# A helical minibinder against ribonuclease VapC

The starting design was a 90-residue minibinder that laid its first and third helices against ribonuclease VapC from unclassified Betaproteobacteria.

Target sequence: MATTVERALNRHRLVALDTSVLIYYLEASPTFGKAANAVLRAVARARVAAIASELVLLELLVAPLRKQLQDAADEIELTLTHFPNLTLAPITRSVLLRAAEIRARYELRTPDAIMLATAVESGATLAITNDKTWQKVNECEILLLRDVQA

Starting binder sequence: SEEEEEAMAESLADLYEIHRRRLLGLFQELRKRGSSDSEELNSLVDEVLADAKSVFEENFSPEEAQRMFAKQSKRMNGIRDFLVRKLRKQ

Predicted structure:
Amino acid sequence: MATTVERALNRHRLVALDTSVLIYYLEASPTFGKAANAVLRAVARARVAAIASELVLLELLVAPLRKQLQDAADEIELTLTHFPNLTLAPITRSVLLRAAEIRARYELRTPDAIMLATAVESGATLAITNDKTWQKVNECEILLLRDVQA
Amino acid sequence: SEEEEEAMAESLADLYEIHRRRLLGLFQELRKRGSSDSEELNSLVDEVLADAKSVFEENFSPEEAQRMFAKQSKRMNGIRDFLVRKLRKQ
Repeated sequence: MATTVERALNRHRLVALDTSVLIYYLEASPTFGKAANAVLRAVARARVAAIASELVLLELLVAPLRKQLQDAADEIELTLTHFPNLTLAPITRSVLLRAAEIRARYELRTPDAIMLATAVESGATLAITNDKTWQKVNECEILLLRDVQA
Repeated sequence: SEEEEEAMAESLADLYEIHRRRLLGLFQELRKRGSSDSEELNSLVDEVLADAKSVFEENFSPEEAQRMFAKQSKRMNGIRDFLVRKLRKQ
């Protein structure tokens, strides 16, 4: 039986992932882990391609590095860098200029603006997050993980 | 066909996860031993790719199996290169 996630993804060829989606997936969150897993499994099985900013590595590695858990940090970096059909996009000058426009227009925080600019610059038509403030953005469709039923 | 592409992608994803876990497990064992010997990682890559080739050839056409094997090979070699680099930094 197709999940609500699969129905949302069918309309898109490339989706952008917020850091929170990756956190929920890696931690198997009791609240949103099933929805995040459904998204990442669809990506791994090539039902949709995904893109995320390389900024997600910064955000995800702080906690294990602060705890001096180098094996955990290495595993996160490996998992995301080599995840099938997921691209970690560099933060280019073009991305930064677009992020400035997005931040000015929607008053989003810098990390969010970079991630949304990455989505736009990459041609992603859907951005997946659990942050309601992204819903103000008109450059692409926004899917909140809280609205997904696994 | 679209159904054939889905089957190929599912088989690739399933085997990728199995093989990735094996490579990561060996890496963690090597790090615990204080070893920087990449030969064990190289040998495991050869083993998992031989396994992948057998699985793909048993379940898909020769042309499909070749494309799947090329993808899996690129993925496993990329993981190996990443892990070797991390071993050298310990």

On binder helix 1, Ala9, Glu10, Ala13 and Asp14 gathered around the target's Arg45. Farther along, Tyr16 met target His82 and Pro84, Leu24 rested on target Glu75, and Arg31 paired with target Asp71 and Asp74. On helix 3, Arg75 touched target Pro84, Ile79 and Phe82 covered target Leu78, and Lys86 paired with target Asp74 and Glu77.

All structures and binding outcomes here were predicted by computer, not measured. Each trial mutated the running best binder, and its mutations were carried forward only where stated.

## Trial 1. Positions 9 and 82

Once glycine stood in place of Ala9 and tyrosine in place of Phe82, the predicted interaction was severely undermined. Tyr82 added a hydrogen bond to target Glu77, but Gly9 only grazed target Arg45, and binder Lys86 lost its packing against target Asp74. Glycine may have loosened the helix, or the new hydroxyl may have been costly to bury.

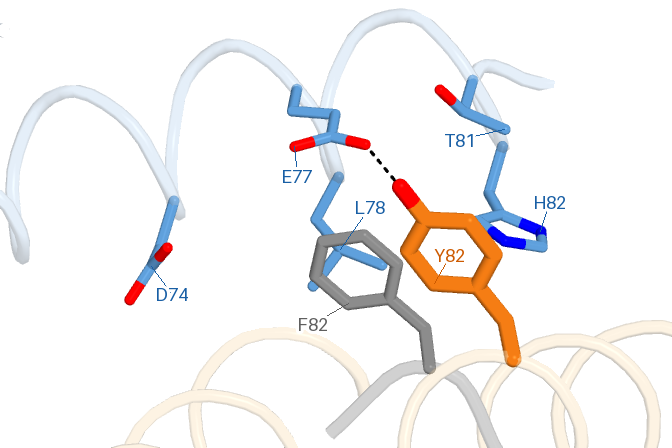
Tyrosine in place of Phe82 near target Glu77, Leu78 and His82, with the old side chain gray, the new one orange and target residues blue. Dashes in these pictures mark polar contacts in a single prediction; a bond that most other predictions lack is treated as absent in the text.

## Trial 2. Positions 10 and 79

With alanine in place of Glu10 and valine in place of Ile79, the binder was predicted to hold more tightly than the running best. The contacts offered no clear reason: Ala10 still lay against target Arg45, and Val79 against target Leu78 and His82. Alanine may have steadied a helix crowded with acidic residues. Both mutations were carried forward.

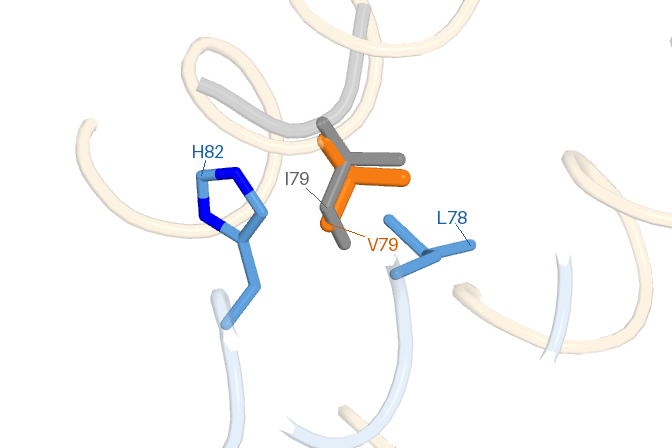
Valine in place of Ile79, beside target Leu78 and His82.

## Trial 3. Positions 79 and 83

When isoleucine was introduced in place of Val79 and glycine in place of Leu83, computed binding weakened sharply. The restored isoleucine met target Leu78 and His82, as valine had. Leu83 had only brushed target Leu78, and glycine made no lasting contact, so the cost may have lain in a less stable helix 3.

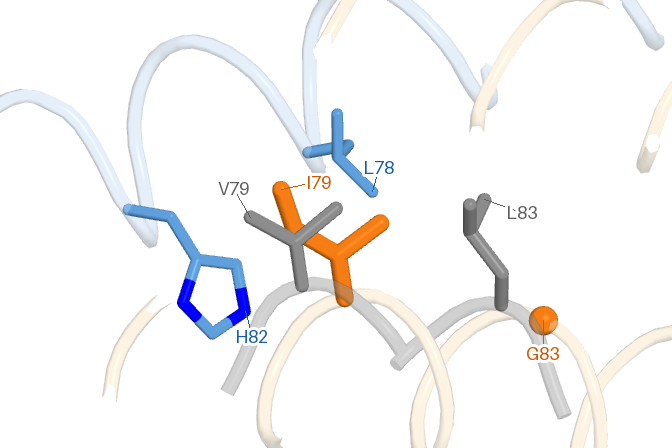
Isoleucine in place of Val79 and glycine in place of Leu83, with target Leu78 and His82.

## Trial 4. Positions 24 and 83

Asparagine in place of Leu24 and isoleucine in place of Leu83, built into the running best, shifted predicted binding very unfavorably. Asn24 kept the contact with target Glu75 and added target Leu78, while Ile83 had no stable partner. Partly burying a polar amide, or setting a branch close to the helical backbone, could have outweighed the contacts gained elsewhere.

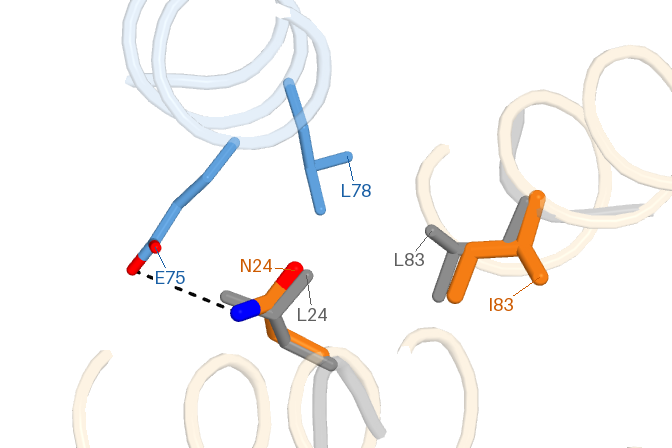
Asparagine in place of Leu24 and isoleucine in place of Leu83, with target Glu75 and Leu78.

## Trial 5. Positions 31 and 83

Versus the running best, the variant with aspartate in place of Arg31 and glutamine in place of Leu83 was predicted to be much the weaker binder. It could not be placed reliably on the target. Arg31 had formed salt bridges with target Asp71 and Asp74, which would probably repel an aspartate, and polar glutamine may also have unsettled the fold.

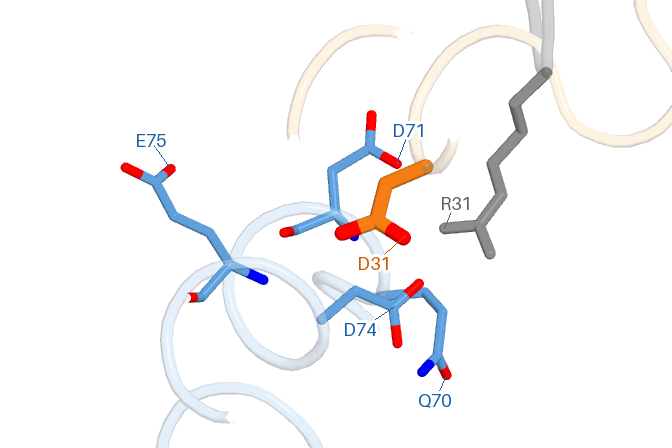
Aspartate in place of Arg31, overlaid on the earlier design's pose near target Asp71 and Asp74.

## Trial 6. Positions 24 and 78

Once asparagine was put in place of Leu24 and glutamine in place of Gly78, the modelled interaction was greatly weakened. No dependable arrangement emerged. Leu24 had offered a nonpolar surface to the stem of target Glu75, and Gly78 had skimmed target His82, where a longer side chain perhaps lacked room.

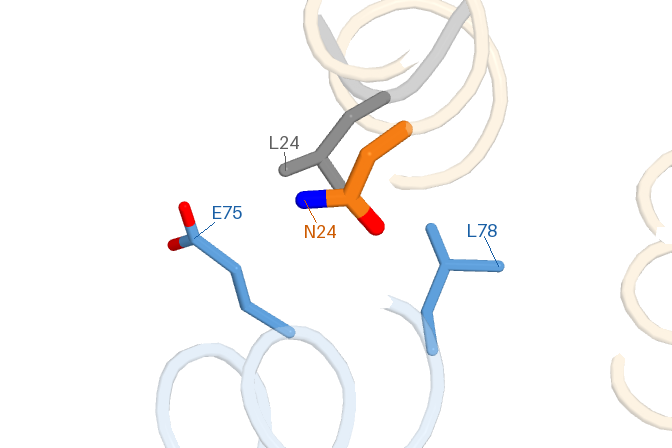
Asparagine in place of Leu24, with target Glu75 and Leu78.

## Trial 7. Positions 20 and 79

With tryptophan in place of Arg20 and tyrosine in place of Val79, the expected grip was far looser than that of the running best. Arg20 had hydrogen-bonded to target Thr79, and Val79 had fitted against target Leu78 and His82. The large rings may have overcrowded this central patch, though the variant's geometry was too uncertain to tell.

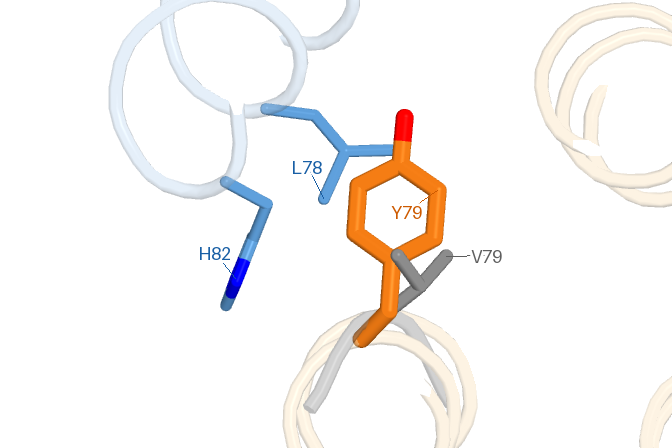
Tyrosine in place of Val79, with target Leu78 and His82.

## Trial 8. Positions 13 and 20

When glycine was introduced in place of Ala13 and glutamate in place of Arg20, predicted binding fell steeply. The complex was poorly defined. Ala13 had nestled against target Ala44 and Arg45 with a methyl group that glycine lacks. Glutamate could not donate arginine's hydrogen bond to target Thr79, and probably brought negative charge near an already acidic helix.

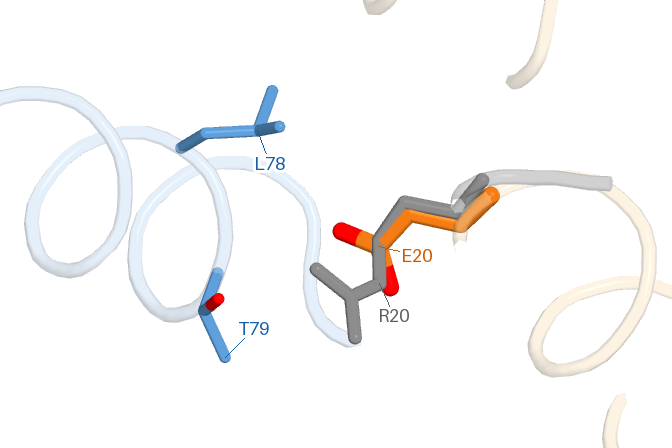
Glutamate in place of Arg20, with target Leu78 and Thr79.

## Trial 9. Positions 24 and 31

Alanine in place of Leu24 and methionine in place of Arg31, set into the running best, moved computed binding strongly for the worse. No trustworthy placement was found. Alanine was presumably too short to cover target Glu75, while methionine kept much of arginine's length but lacked the charge to pair with target Asp71 and Asp74.

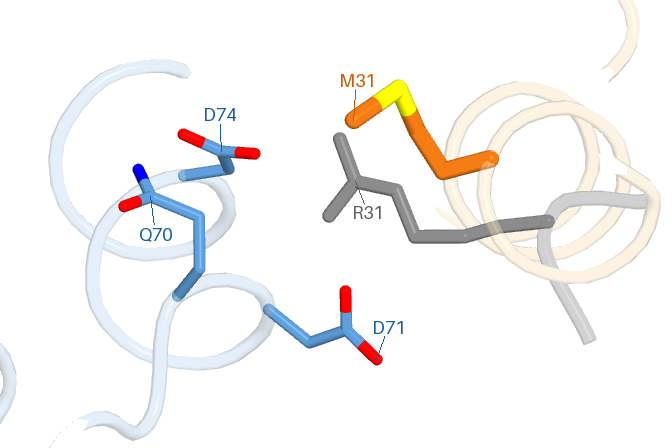
Methionine in place of Arg31, with target Gln70, Asp71 and Asp74.

## Trial 10. Positions 14 and 82

Against the running best, the variant with glycine in place of Asp14 and alanine in place of Phe82 was modelled as a far weaker binder. The mutations removed the carboxylate that had paired with target Arg45 and the ring that had covered target Glu77 and Leu78. Losing a foothold on each helix may explain why the binder found no settled position.

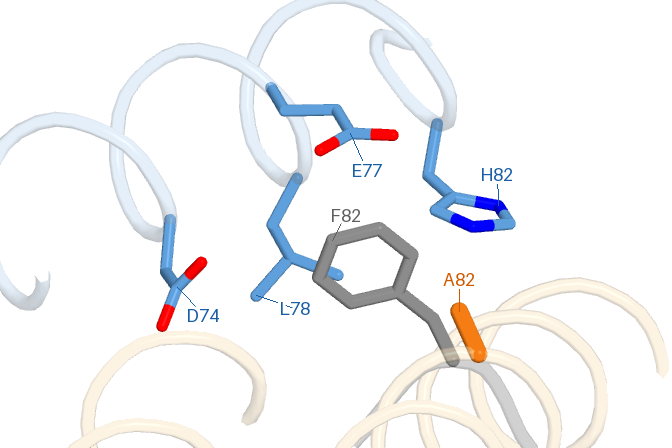
Alanine in place of Phe82, with target Glu77, Leu78 and His82.

## Trial 11. Positions 13 and 24

Once glycine stood in place of Ala13 and phenylalanine in place of Leu24, the predicted interaction stayed about as in the running best. Gly13 only skimmed target Ala44 and Pro84, whereas Phe24 spread beyond target Glu75 to Asp71 and Asp74. Binder Tyr16 moved its hydrogen bond from the backbone of target His82 to that of target Thr79. Gains and losses may have cancelled, and neither mutation was kept.

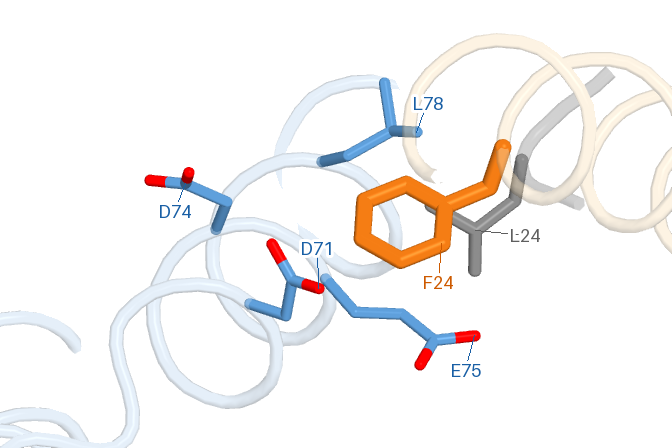
Phenylalanine in place of Leu24, with target Asp71, Asp74 and Glu75.

## Trial 12. Positions 9 and 28

With asparagine in place of Ala9 and phenylalanine in place of Gln28, the binder was computed to hold more tightly than the running best. Asn9 stayed against target Arg45 and also reached target Ala46. Gln28 had scarcely met target Asp71 and Glu75, whereas Phe28 lay against Asp71. Fuller packing at either end of the interface could have helped, and both mutations were carried forward.

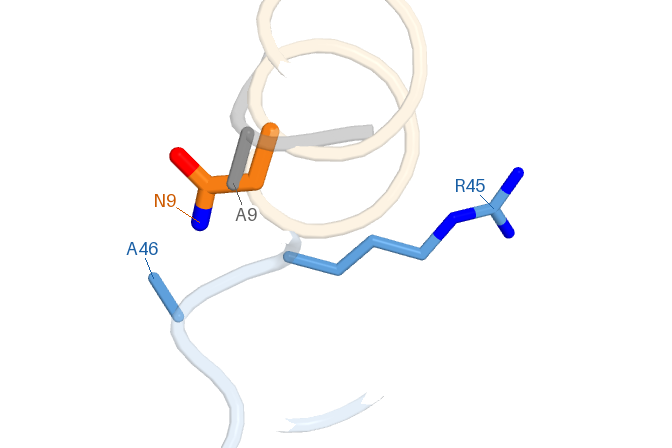
Asparagine in place of Ala9, with target Arg45 and Ala46.

## Trial 13. Positions 20 and 28

When glutamate was introduced in place of both Arg20 and Phe28, modelled binding weakened drastically. The binder's position became uncertain. It had lost its hydrogen-bond donor to target Thr79 and its ring against target Asp71, and the new carboxylates were probably repelled by the target's acidic helix.

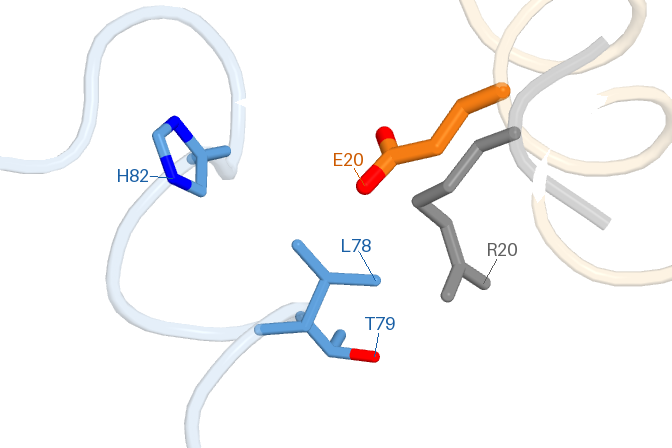
Glutamate in place of Arg20, with target Leu78, Thr79 and His82.

## Trial 14. Positions 16 and 28

Isoleucine in place of Tyr16 and arginine in place of Phe28, added to the running best, shifted expected binding sharply downward. Ile16 still touched target Pro84 but had no hydroxyl for the backbone of target His82, a residue that binder Phe82 also ceased to touch. Arg28 exchanged packing against target Asp71 for a salt bridge to target Glu75, apparently too little compensation.

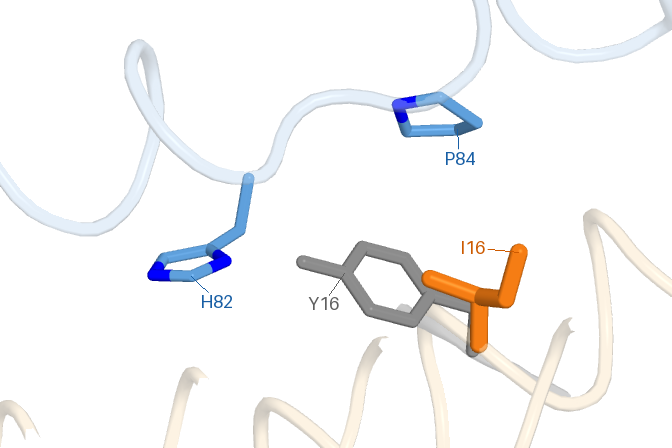
Isoleucine in place of Tyr16, with target His82 and Pro84.

## Trial 15. Positions 82 and 86

Compared with the running best, the variant with leucine in place of Phe82 and aspartate in place of Lys86 was predicted to bind far more weakly. It yielded no credible complex. Phe82 had spanned target Glu77, Leu78 and His82, and Lys86 had paired with target Asp74 and Glu77. Reduced coverage and charge repulsion were both plausible causes.

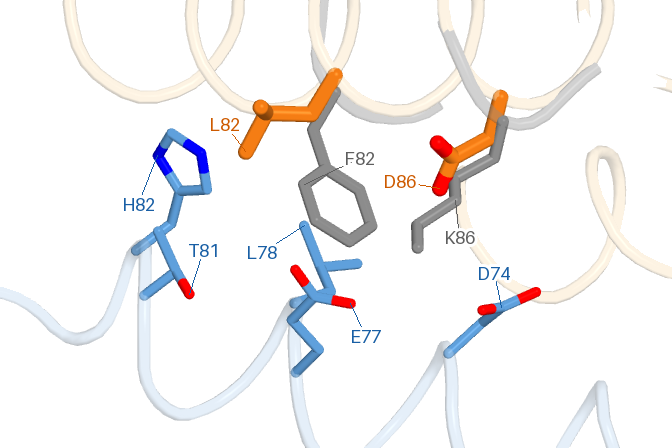
Leucine in place of Phe82 and aspartate in place of Lys86, overlaid on the earlier design's pose near target Asp74, Glu77, Leu78 and His82.

## Trial 16. Positions 28 and 82

Once lysine was put in place of Phe28 and leucine in place of Phe82, the computed interaction was badly undermined. Lys28 touched target Asp71 and paired with target Glu75, and binder Glu6 paired with target Arg47. Leu82, however, reached only target Leu78, and binder Ala13 slipped off target Arg45. The added salt bridges seemingly could not replace the lost packing.

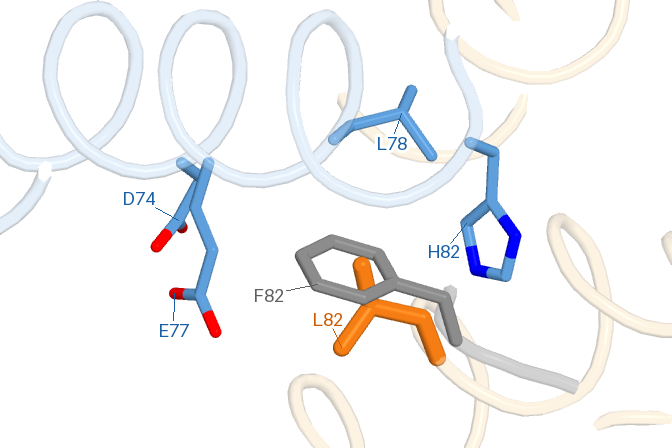
Leucine in place of Phe82, with target Glu77, Leu78 and His82.

## Trial 17. Positions 28 and 31

With leucine in place of Phe28 and lysine in place of Arg31, the predicted hold was much looser than that of the running best. Leu28 still met target Asp71, and Lys31 kept the salt bridges to target Asp71 and Asp74. Binder Phe82 lost target His82, while binder Glu6 gained target Arg47. These modest changes did not explain so large a drop.

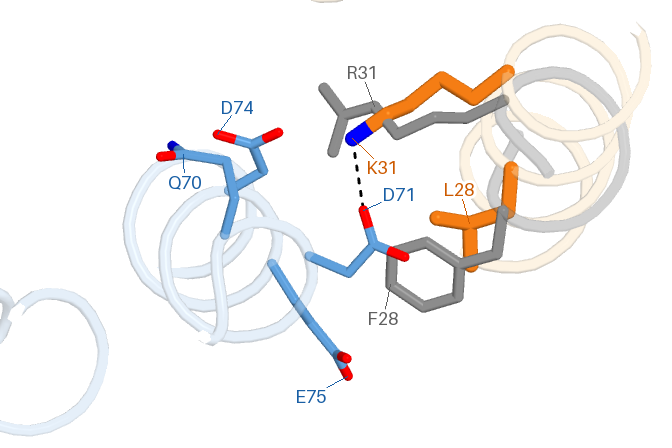
Leucine in place of Phe28 and lysine in place of Arg31, with target Asp71, Asp74 and Glu75.

## The final design and what the target wants

The best design came from trial 12 and was predicted to bind far better than the start. It carried asparagine in place of Ala9, alanine in place of Glu10, phenylalanine in place of Gln28 and valine in place of Ile79.

Final binder sequence: SEEEEEAMNASLADLYEIHRRRLLGLFFELRKRGSSDSEELNSLVDEVLADAKSVFEENFSPEEAQRMFAKQSKRMNGVRDFLVRKLRKQ

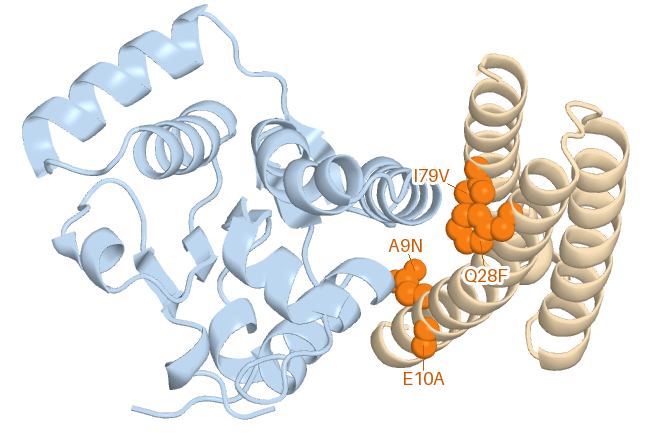
The final complex, with the target pale blue, the binder pale orange and side chains that differ from the start as orange spheres.

Because mutations came in pairs, preferences at single positions remained inferences. The predictions favored positive charge facing the target's Asp71, Asp74 and Glu77, supplied by binder Arg31 and Lys86. Around target Leu78 and His82, they favored compact Val79 and aromatic Phe82 on the binder. Along target Asp71 and Glu75, they favored sizeable nonpolar side chains: leucine or possibly phenylalanine at binder position 24, and phenylalanine at 28.

The favored binder also kept hydrogen-bond donors, Tyr16 for the backbone of target His82 and Arg20 for target Thr79. It surrounded target Arg45 with its own small Asn9, Ala10 and Ala13 and acidic Asp14.

The predictions disfavored variants with acidic residues at binder positions 20, 28, 31 or 86, smaller side chains at 24 or 82, or any tested replacement of Leu83, even though that residue hardly met the target.